# Designing a minibinder against endoribonuclease YbeY

Target, YbeY from the Patescibacteria group: MAKSVNKKNFEILNKTKTNSSIDELVFADVKSAVLGNDYELSLVIVGKNEIRRLNKSYRNVDEATDILSFTVSGKEGEIFLCPEIALKEAPRFGRNYDNFMKFLFIHGLTHLKGFEHSSKMESEEKKTRKKFRV

Starting binder: MMKIEELLKILKKEVPKFMAQGAGYQWKKRYNRIKEKYENGEDLDEILAQLEEMAEYVEEFKKQEPYHR

The predicted pose of the binder on its target:
Amino acid sequence: MAKSVNKKNFEILNKTKTNSSIDELVFADVKSAVLGNDYELSLVIVGKNEIRRLNKSYRNVDEATDILSFTVSGKEGEIFLCPEIALKEAPRFGRNYDNFMKFLFIHGLTHLKGFEHSSKMESEEKKTRKKFRV
Amino acid sequence: MMKIEELLKILKKEVPKFMAQGAGYQWKKRYNRIKEKYENGEDLDEILAQLEEMAEYVEEFKKQEPYHR
Repeated sequence: MAKSVNKKNFEILNKTKTNSSIDELVFADVKSAVLGNDYELSLVIVGKNEIRRLNKSYRNVDEATDILSFTVSGKEGEIFLCPEIALKEAPRFGRNYDNFMKFLFIHGLTHLKGFEHSSKMESEEKKTRKKFRV
Repeated sequence: MMKIEELLKILKKEVPKFMAQGAGYQWKKRYNRIKEKYENGEDLDEILAQLEEMAEYVEEFKKQEPYHR
């Protein structure tokens, strides 16, 4: 099965054939810090073809991307993260893979908390990254 | 009662469509939770409200533009 971690209200599902190499306990801690324990989140690790299909279906952009974050309700969400694209893009941000995956996850969580791209969102993200040494 | 079963049938068909696209994992969990409550004979008014809410959110999800980096 493509499932790796299932803590209360946080589930990580890996749909790829490779190990994502993420520290799942840290990801769970970050999710709890940003969205709280009661927020129900699925983090889905996908390949570039799968995230490209999602991006085309929901944004009309026929390109792979590193992350997509979906609101399901006020207390539920799904984040799709593509390690292949993240690995390729991480150097452009001056980050190694492990750090960039956390960077992206924090970014997605901050959106699900209710922030749009803004200086206020950047401030929130920076607080979280500082807390988790990202 | 008839409306509850009708909504369960509709949502049973909708969730697999998202799952085939690689989405809708939270919808599957929510559907299963509500269905279990219904099968256990729990509060029917609450179950109907939850199904109507889920149906509304499913329609909003279909139209959603997700966040990206």

All structures and outcomes here are computed predictions, and none has been confirmed by experiment.

## Contacts across the target's strands and helices

Problem: Is the binder mutation K29Y predicted to strengthen its hold on the target?

Solution: No, predicted binding gets weaker, so the starting design remains the template, the best design so far. Lys29, in binder helix 2, grazes target Glu11, whereas tyrosine finds no steady partner. Losing a positive charge near that acid may be the cost.

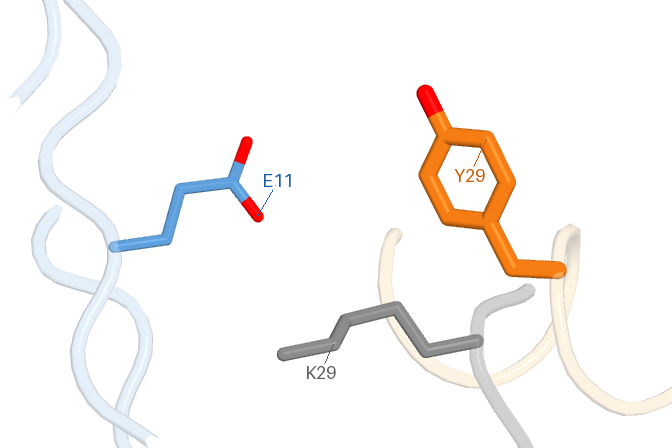
K29Y beside target Glu11, with the old side chain gray, the new one orange and target residues blue. Throughout, dashed lines are the polar contacts of just the one model drawn; the text goes by what most predictions agree on, which may be fewer bonds.

Problem: Is the combined effect of Q21V, Y25W, F61W and Y67T on predicted affinity positive, negative or null?

Solution: Strongly negative. In the template, binder Gln21 hydrogen-bonds to target Tyr58, and binder Tyr25, Phe61 and Tyr67 each pack against the target. The candidate cannot be placed reliably, so the loss cannot be traced to one mutation.

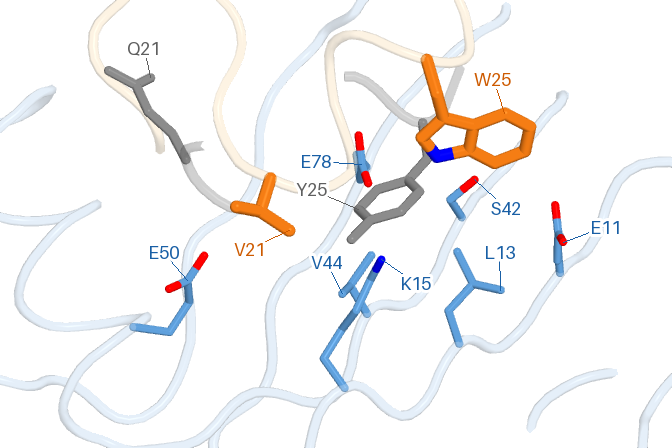
Y25W and Q21V with target residues including Leu13, Lys15, Val44 and Glu78.

Problem: Is the binder predicted to be worse than the template after M19K, A23E, Q26E and H68G?

Solution: Yes, it is predicted to bind far worse, and its position is uncertain. Glycine removes the binder His68 ring that hydrogen-bonds to target Arg59. The new glutamates replace residues near target Glu78 and might be repelled by it. Binder Met19 has no steady contact to lose.

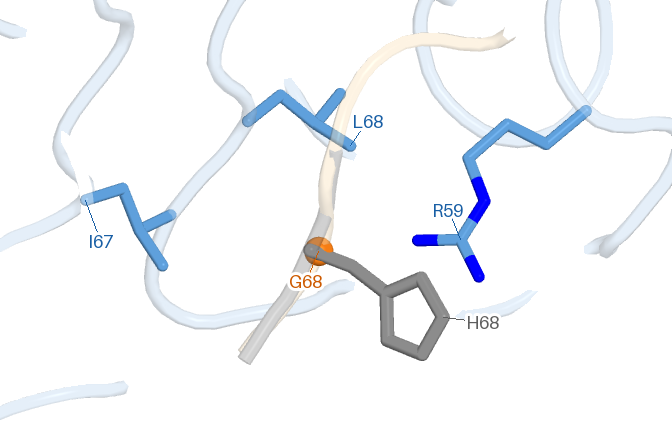
H68G with target Arg59, Ile67 and Leu68.

Problem: Would F18Y with Y67R disrupt binding in the prediction?

Solution: Yes, predicted binding suffers. Binder Phe18 only brushes target Tyr58, but Tyr67, in the binder's tail, pairs backbones with target Ser69 and rests against His111. Arginine may replace that ring poorly, though no dependable arrangement emerges to show it.

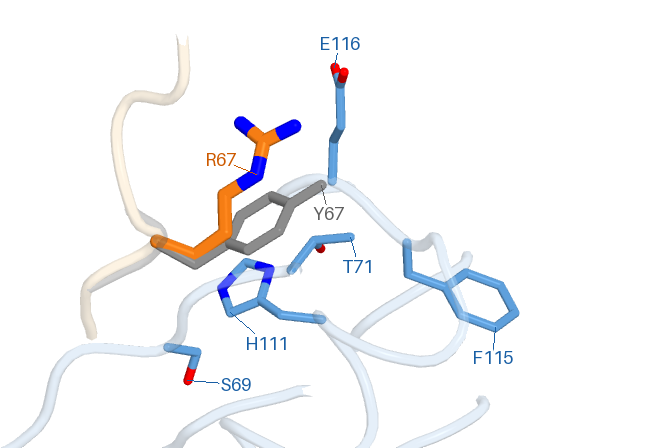
Y67R with target residues including Ser69, His111 and Phe115.

Problem: In which direction does Y57L push predicted binding?

Solution: Upward, and this candidate becomes the template. Both side chains pack from binder helix 3 onto target Ser73. Elsewhere, binder Gln26 gains a hydrogen bond to the target Ser42 backbone, while binder Phe61 loses its packing on target Val72. These small shifts do not clearly explain the gain.

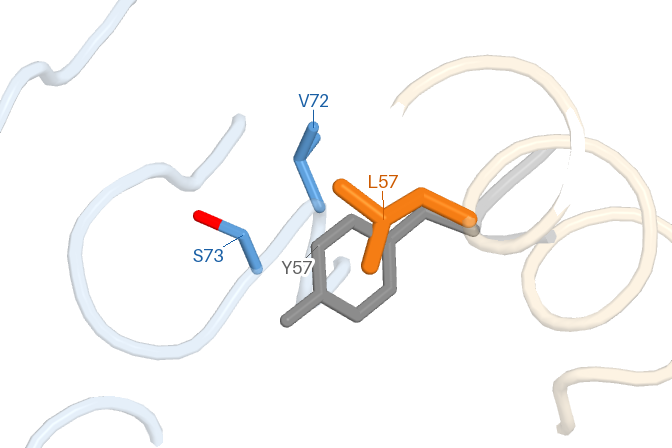
Y57L with target Val72 and Ser73.

## The binder's loop and tail

Problem: Are A23V, R30F, Y67N and R69Y predicted to tighten the binder's grip?

Solution: No, predicted binding gets much weaker. In the template, binder Ala23 packs on target Phe80, binder Arg30 forms a salt bridge with target Glu76, and binder Arg69 bridges to target Asp66 and Glu89. Both charges and the Tyr67 ring go at once, and with no trustworthy placement their effects cannot be separated.

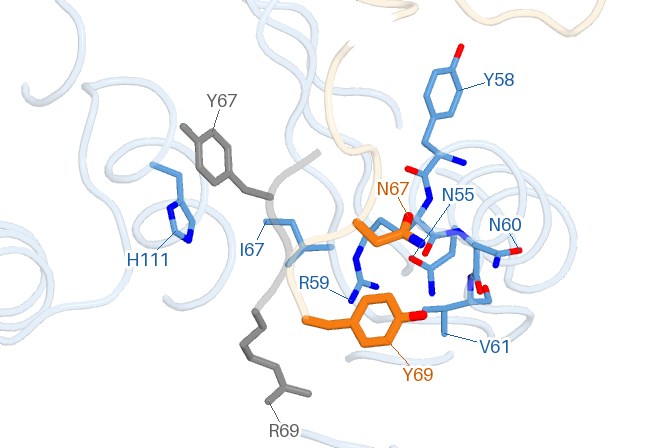
R69Y and Y67N laid onto the earlier design's pose, with target residues including Tyr58, Arg59 and His111.

Problem: Do G24D and Q64Y have a positive, negative or null effect on predicted affinity?

Solution: A large negative one. Gly24, in the loop after binder helix 1, hydrogen-bonds through its backbone to target Glu78. Aspartate loses that bond, plausibly through charge repulsion or a changed loop shape. Binder Gln64 packs on target Phe70 and Thr71 and bonds to the latter's backbone, while tyrosine keeps none of this. Either loss could matter.

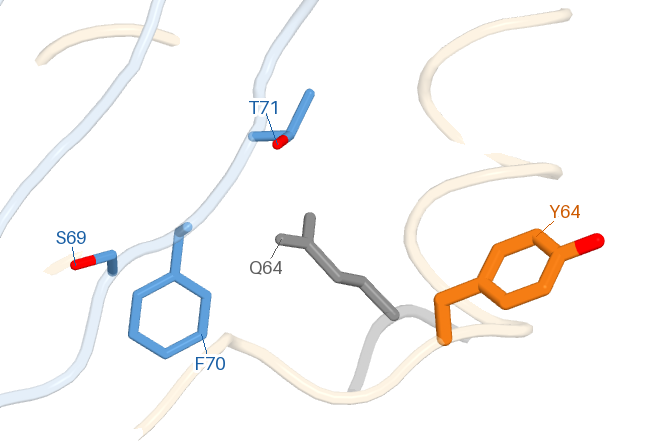
Q64Y with target Ser69, Phe70 and Thr71.

Problem: Do Q21R and L57M make a worse predicted binder than the template?

Solution: Yes, it is expected to bind worse. Binder Gln21 packs on and hydrogen-bonds to target Tyr58, which arginine merely skims. Binder Met57 keeps target Ser73 and adds Val72, so position 21 is the likelier cause.

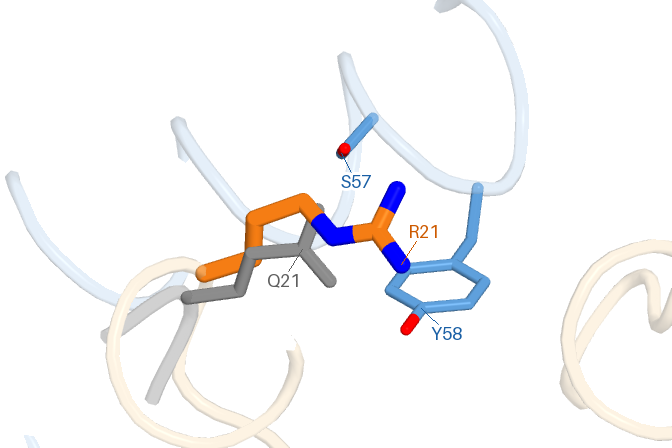
Q21R with target Ser57 and Tyr58.

Problem: Would R33L and R69A be expected to disrupt binding?

Solution: Yes, modelled binding declines. Binder Leu33 gives up the salt bridge to target Glu40. Binder Ala69 loses the bridges to target Asp66 and Glu89 and the packing on Phe93 and Leu104. Arginine seems to suit this pocket by combining a long nonpolar stem with a charged tip, although neither mutation is tested alone.

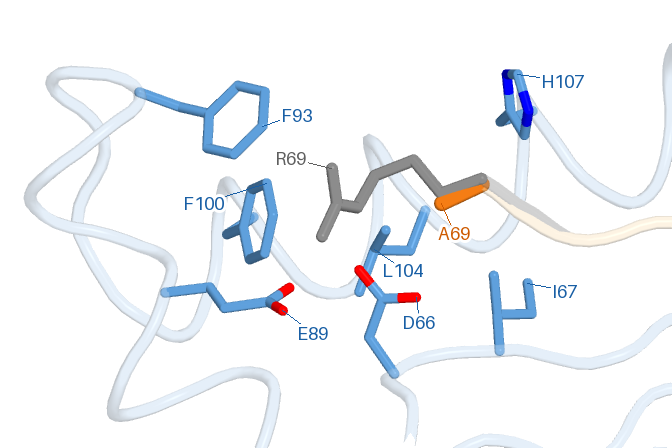
R69A with target residues including Asp66, Glu89, Phe93 and Leu104.

## The surface around target Val72 and Glu78

Problem: Which way do W27N and L57W move predicted binding?

Solution: Upward, and both enter the template. Binder Asn27 largely gives up tryptophan's packing on target Val72, but binder Trp57 spreads across target Val72, Ser73 and Gly74. The broad ring may take over that coverage and extend it.

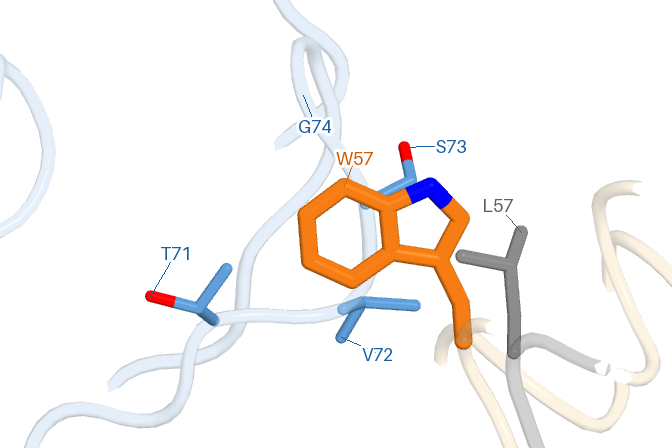
L57W with target Thr71, Val72, Ser73 and Gly74.

Problem: Do P16A, A23T, Q26M and E56K strengthen the modelled hold on the target?

Solution: Yes, predicted binding strengthens, and all four are carried forward. Binder Thr23 keeps alanine's contacts with target Tyr58 and Phe80, adds Leu54 and Phe70, and hydrogen-bonds to Tyr58. Its methyl and hydroxyl appear well matched to this mostly nonpolar patch. Binder Met26 trades side-chain hydrogen bonds to target Glu40 and Ser42 for wider packing that includes Leu41 and Ser42. Binder positions 16 and 56 make no steady contact before or after, but credit belongs to the set.

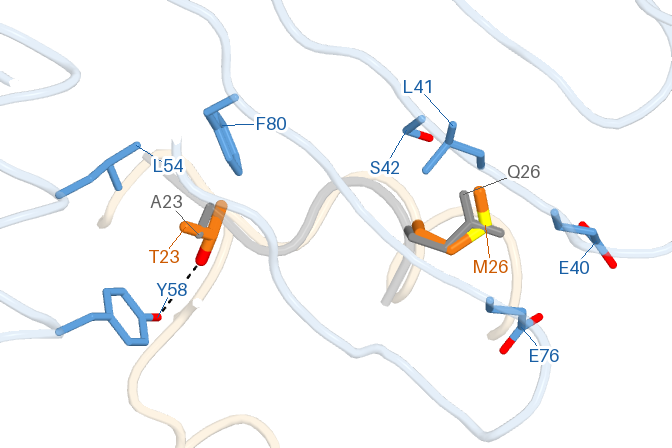
Q26M and A23T with target residues including Leu41, Ser42, Leu54, Tyr58 and Phe80.

Problem: Is the predicted effect of Q21V, Y25S, K62N and Y67A positive, negative or null?

Solution: Sharply negative. Binder Tyr25 covers target Leu13, Lys15, Val44, Glu78 and Phe80. Serine hydrogen-bonds to target Ser42 and Glu78 but leaves that surface uncovered, probably a poor trade. Binder Val21 and Thr23 both lose their hydrogen bonds to target Tyr58. Binder Ala67 keeps its backbone pairing but packs less, and position 62 stays peripheral.

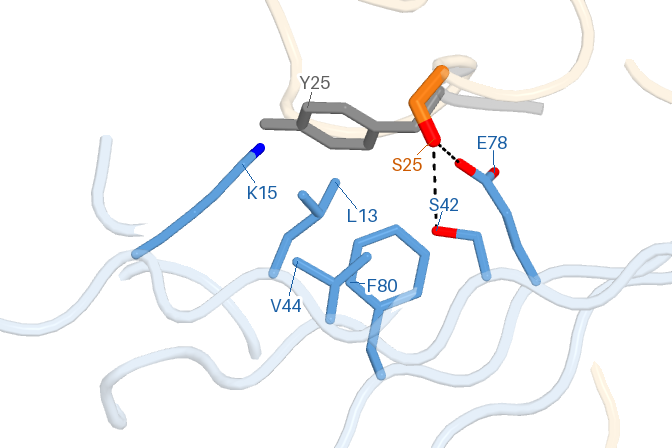
Y25S with target Leu13, Lys15, Ser42, Val44, Glu78 and Phe80.

Problem: After Y25Q and F61V, is the candidate expected to bind worse than the template?

Solution: Yes, far worse in the prediction. Binder Gln25 retains only the backbone bond to target Glu78. Binder Val61 reaches target Val72 but no longer Phe70, and binder Gln64 loses its hold on target Phe70 and the Thr71 backbone. Removing two aromatic rings likely strips too much packing.

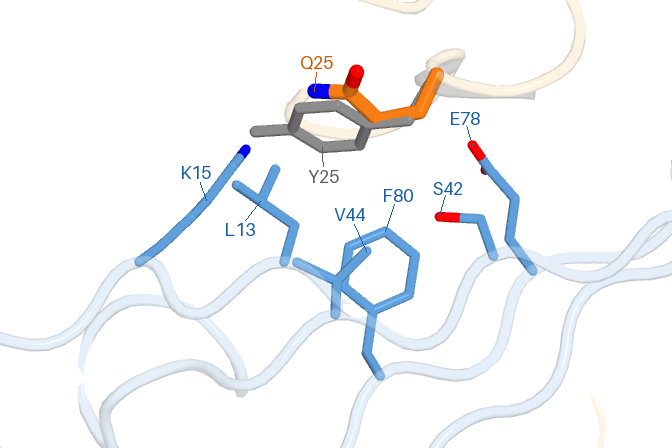
Y25Q with target residues including Leu13, Lys15, Val44 and Phe80.

Problem: Would F61M with K62Q disrupt predicted binding?

Solution: Yes, the predicted disruption is severe. Binder Met61 still packs on target Phe70 and Val72, position 62 loses only a faint touch on target Tyr58, and binder Thr23 slips off target Leu54. The contacts hardly explain so large a drop, though a rigid ring may fit better than flexible methionine.

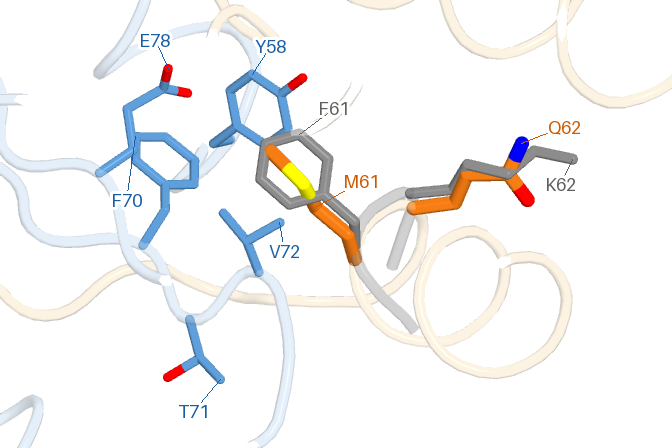
F61M and K62Q with target residues including Tyr58, Phe70 and Val72.

Problem: In which direction do F18L, G24S, M26R and H68Y push modelled binding?

Solution: Downward. Binder Tyr68 still packs on target Arg59 but loses histidine's hydrogen bond to it, along with backbone bonds to target His107, His111 and His117. Binder Arg26 gains a salt bridge to target Glu40 while leaving Leu41 and Glu76. Contacts at binder positions 18 and 24 are unchanged, so the tail is a plausible but unproven cause.

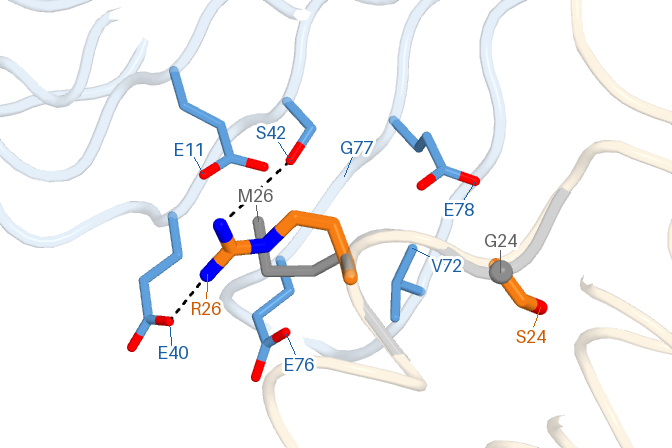
M26R and G24S with target residues including Glu40, Ser42, Glu76 and Glu78.

Problem: Are R30V and L44K predicted to strengthen binding?

Solution: Yes, predicted binding improves, and both join the template. Binder Val30 packs on target Glu76 without arginine's salt bridge, and binder position 44 has no steady target contact either way. The contacts do not explain the gain, but that bridge appears dispensable.

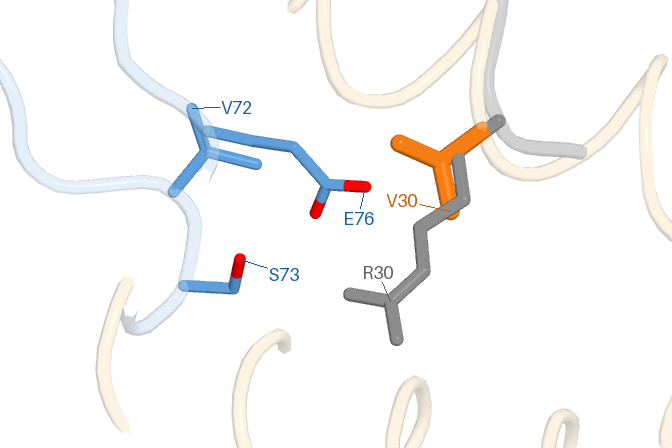
R30V with target Val72, Ser73 and Glu76.

## The whole interface

The best design carries P16A, A23T, Q26M, W27N, R30V, L44K, E56K and Y57W. It is predicted to bind far better than the starting binder, and its interface is modelled with confidence.

Its sequence: MMKIEELLKILKKEVAKFMAQGTGYMNKKVYNRIKEKYENGEDKDEILAQLEEMAKWVEEFKKQEPYHR

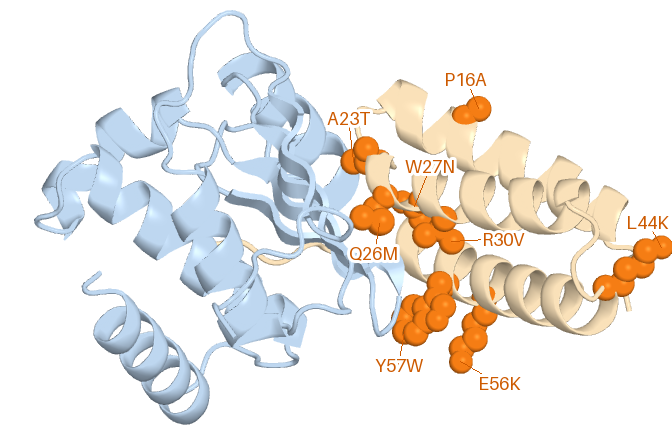
The whole final complex, with the target pale blue, the binder pale orange and side chains that differ from the start as orange spheres.

## What this target wants from a binder

The predictions favor broad packing on the target's strands: binder Tyr25 over target Leu13, Val44 and Phe80, binder Phe61 on target Phe70 and Val72, and binder Trp57 along target Val72 to Gly74. They also favor methionine at binder position 26, and glutamine at 21 and threonine at 23 for hydrogen bonds to target Tyr58. Binder Gly24, Tyr25 and Met26 all bond to target Glu78 through their backbones.

In the tail, the favored residues are binder Gln64 for the target Thr71 backbone, Tyr67 along target Ser69, His68 against target Arg59, and Arg69 between target Asp66 and Phe93. Positive side chains at binder positions 29 and 33 suit target Glu11 and Glu40, while position 30 needs no charge.

The predictions argue against replacing the rings at binder positions 25, 61, 67 and 68, placing acids near target Glu78, or shortening binder Arg69. These warnings come from mutations made in groups, so each is an inference.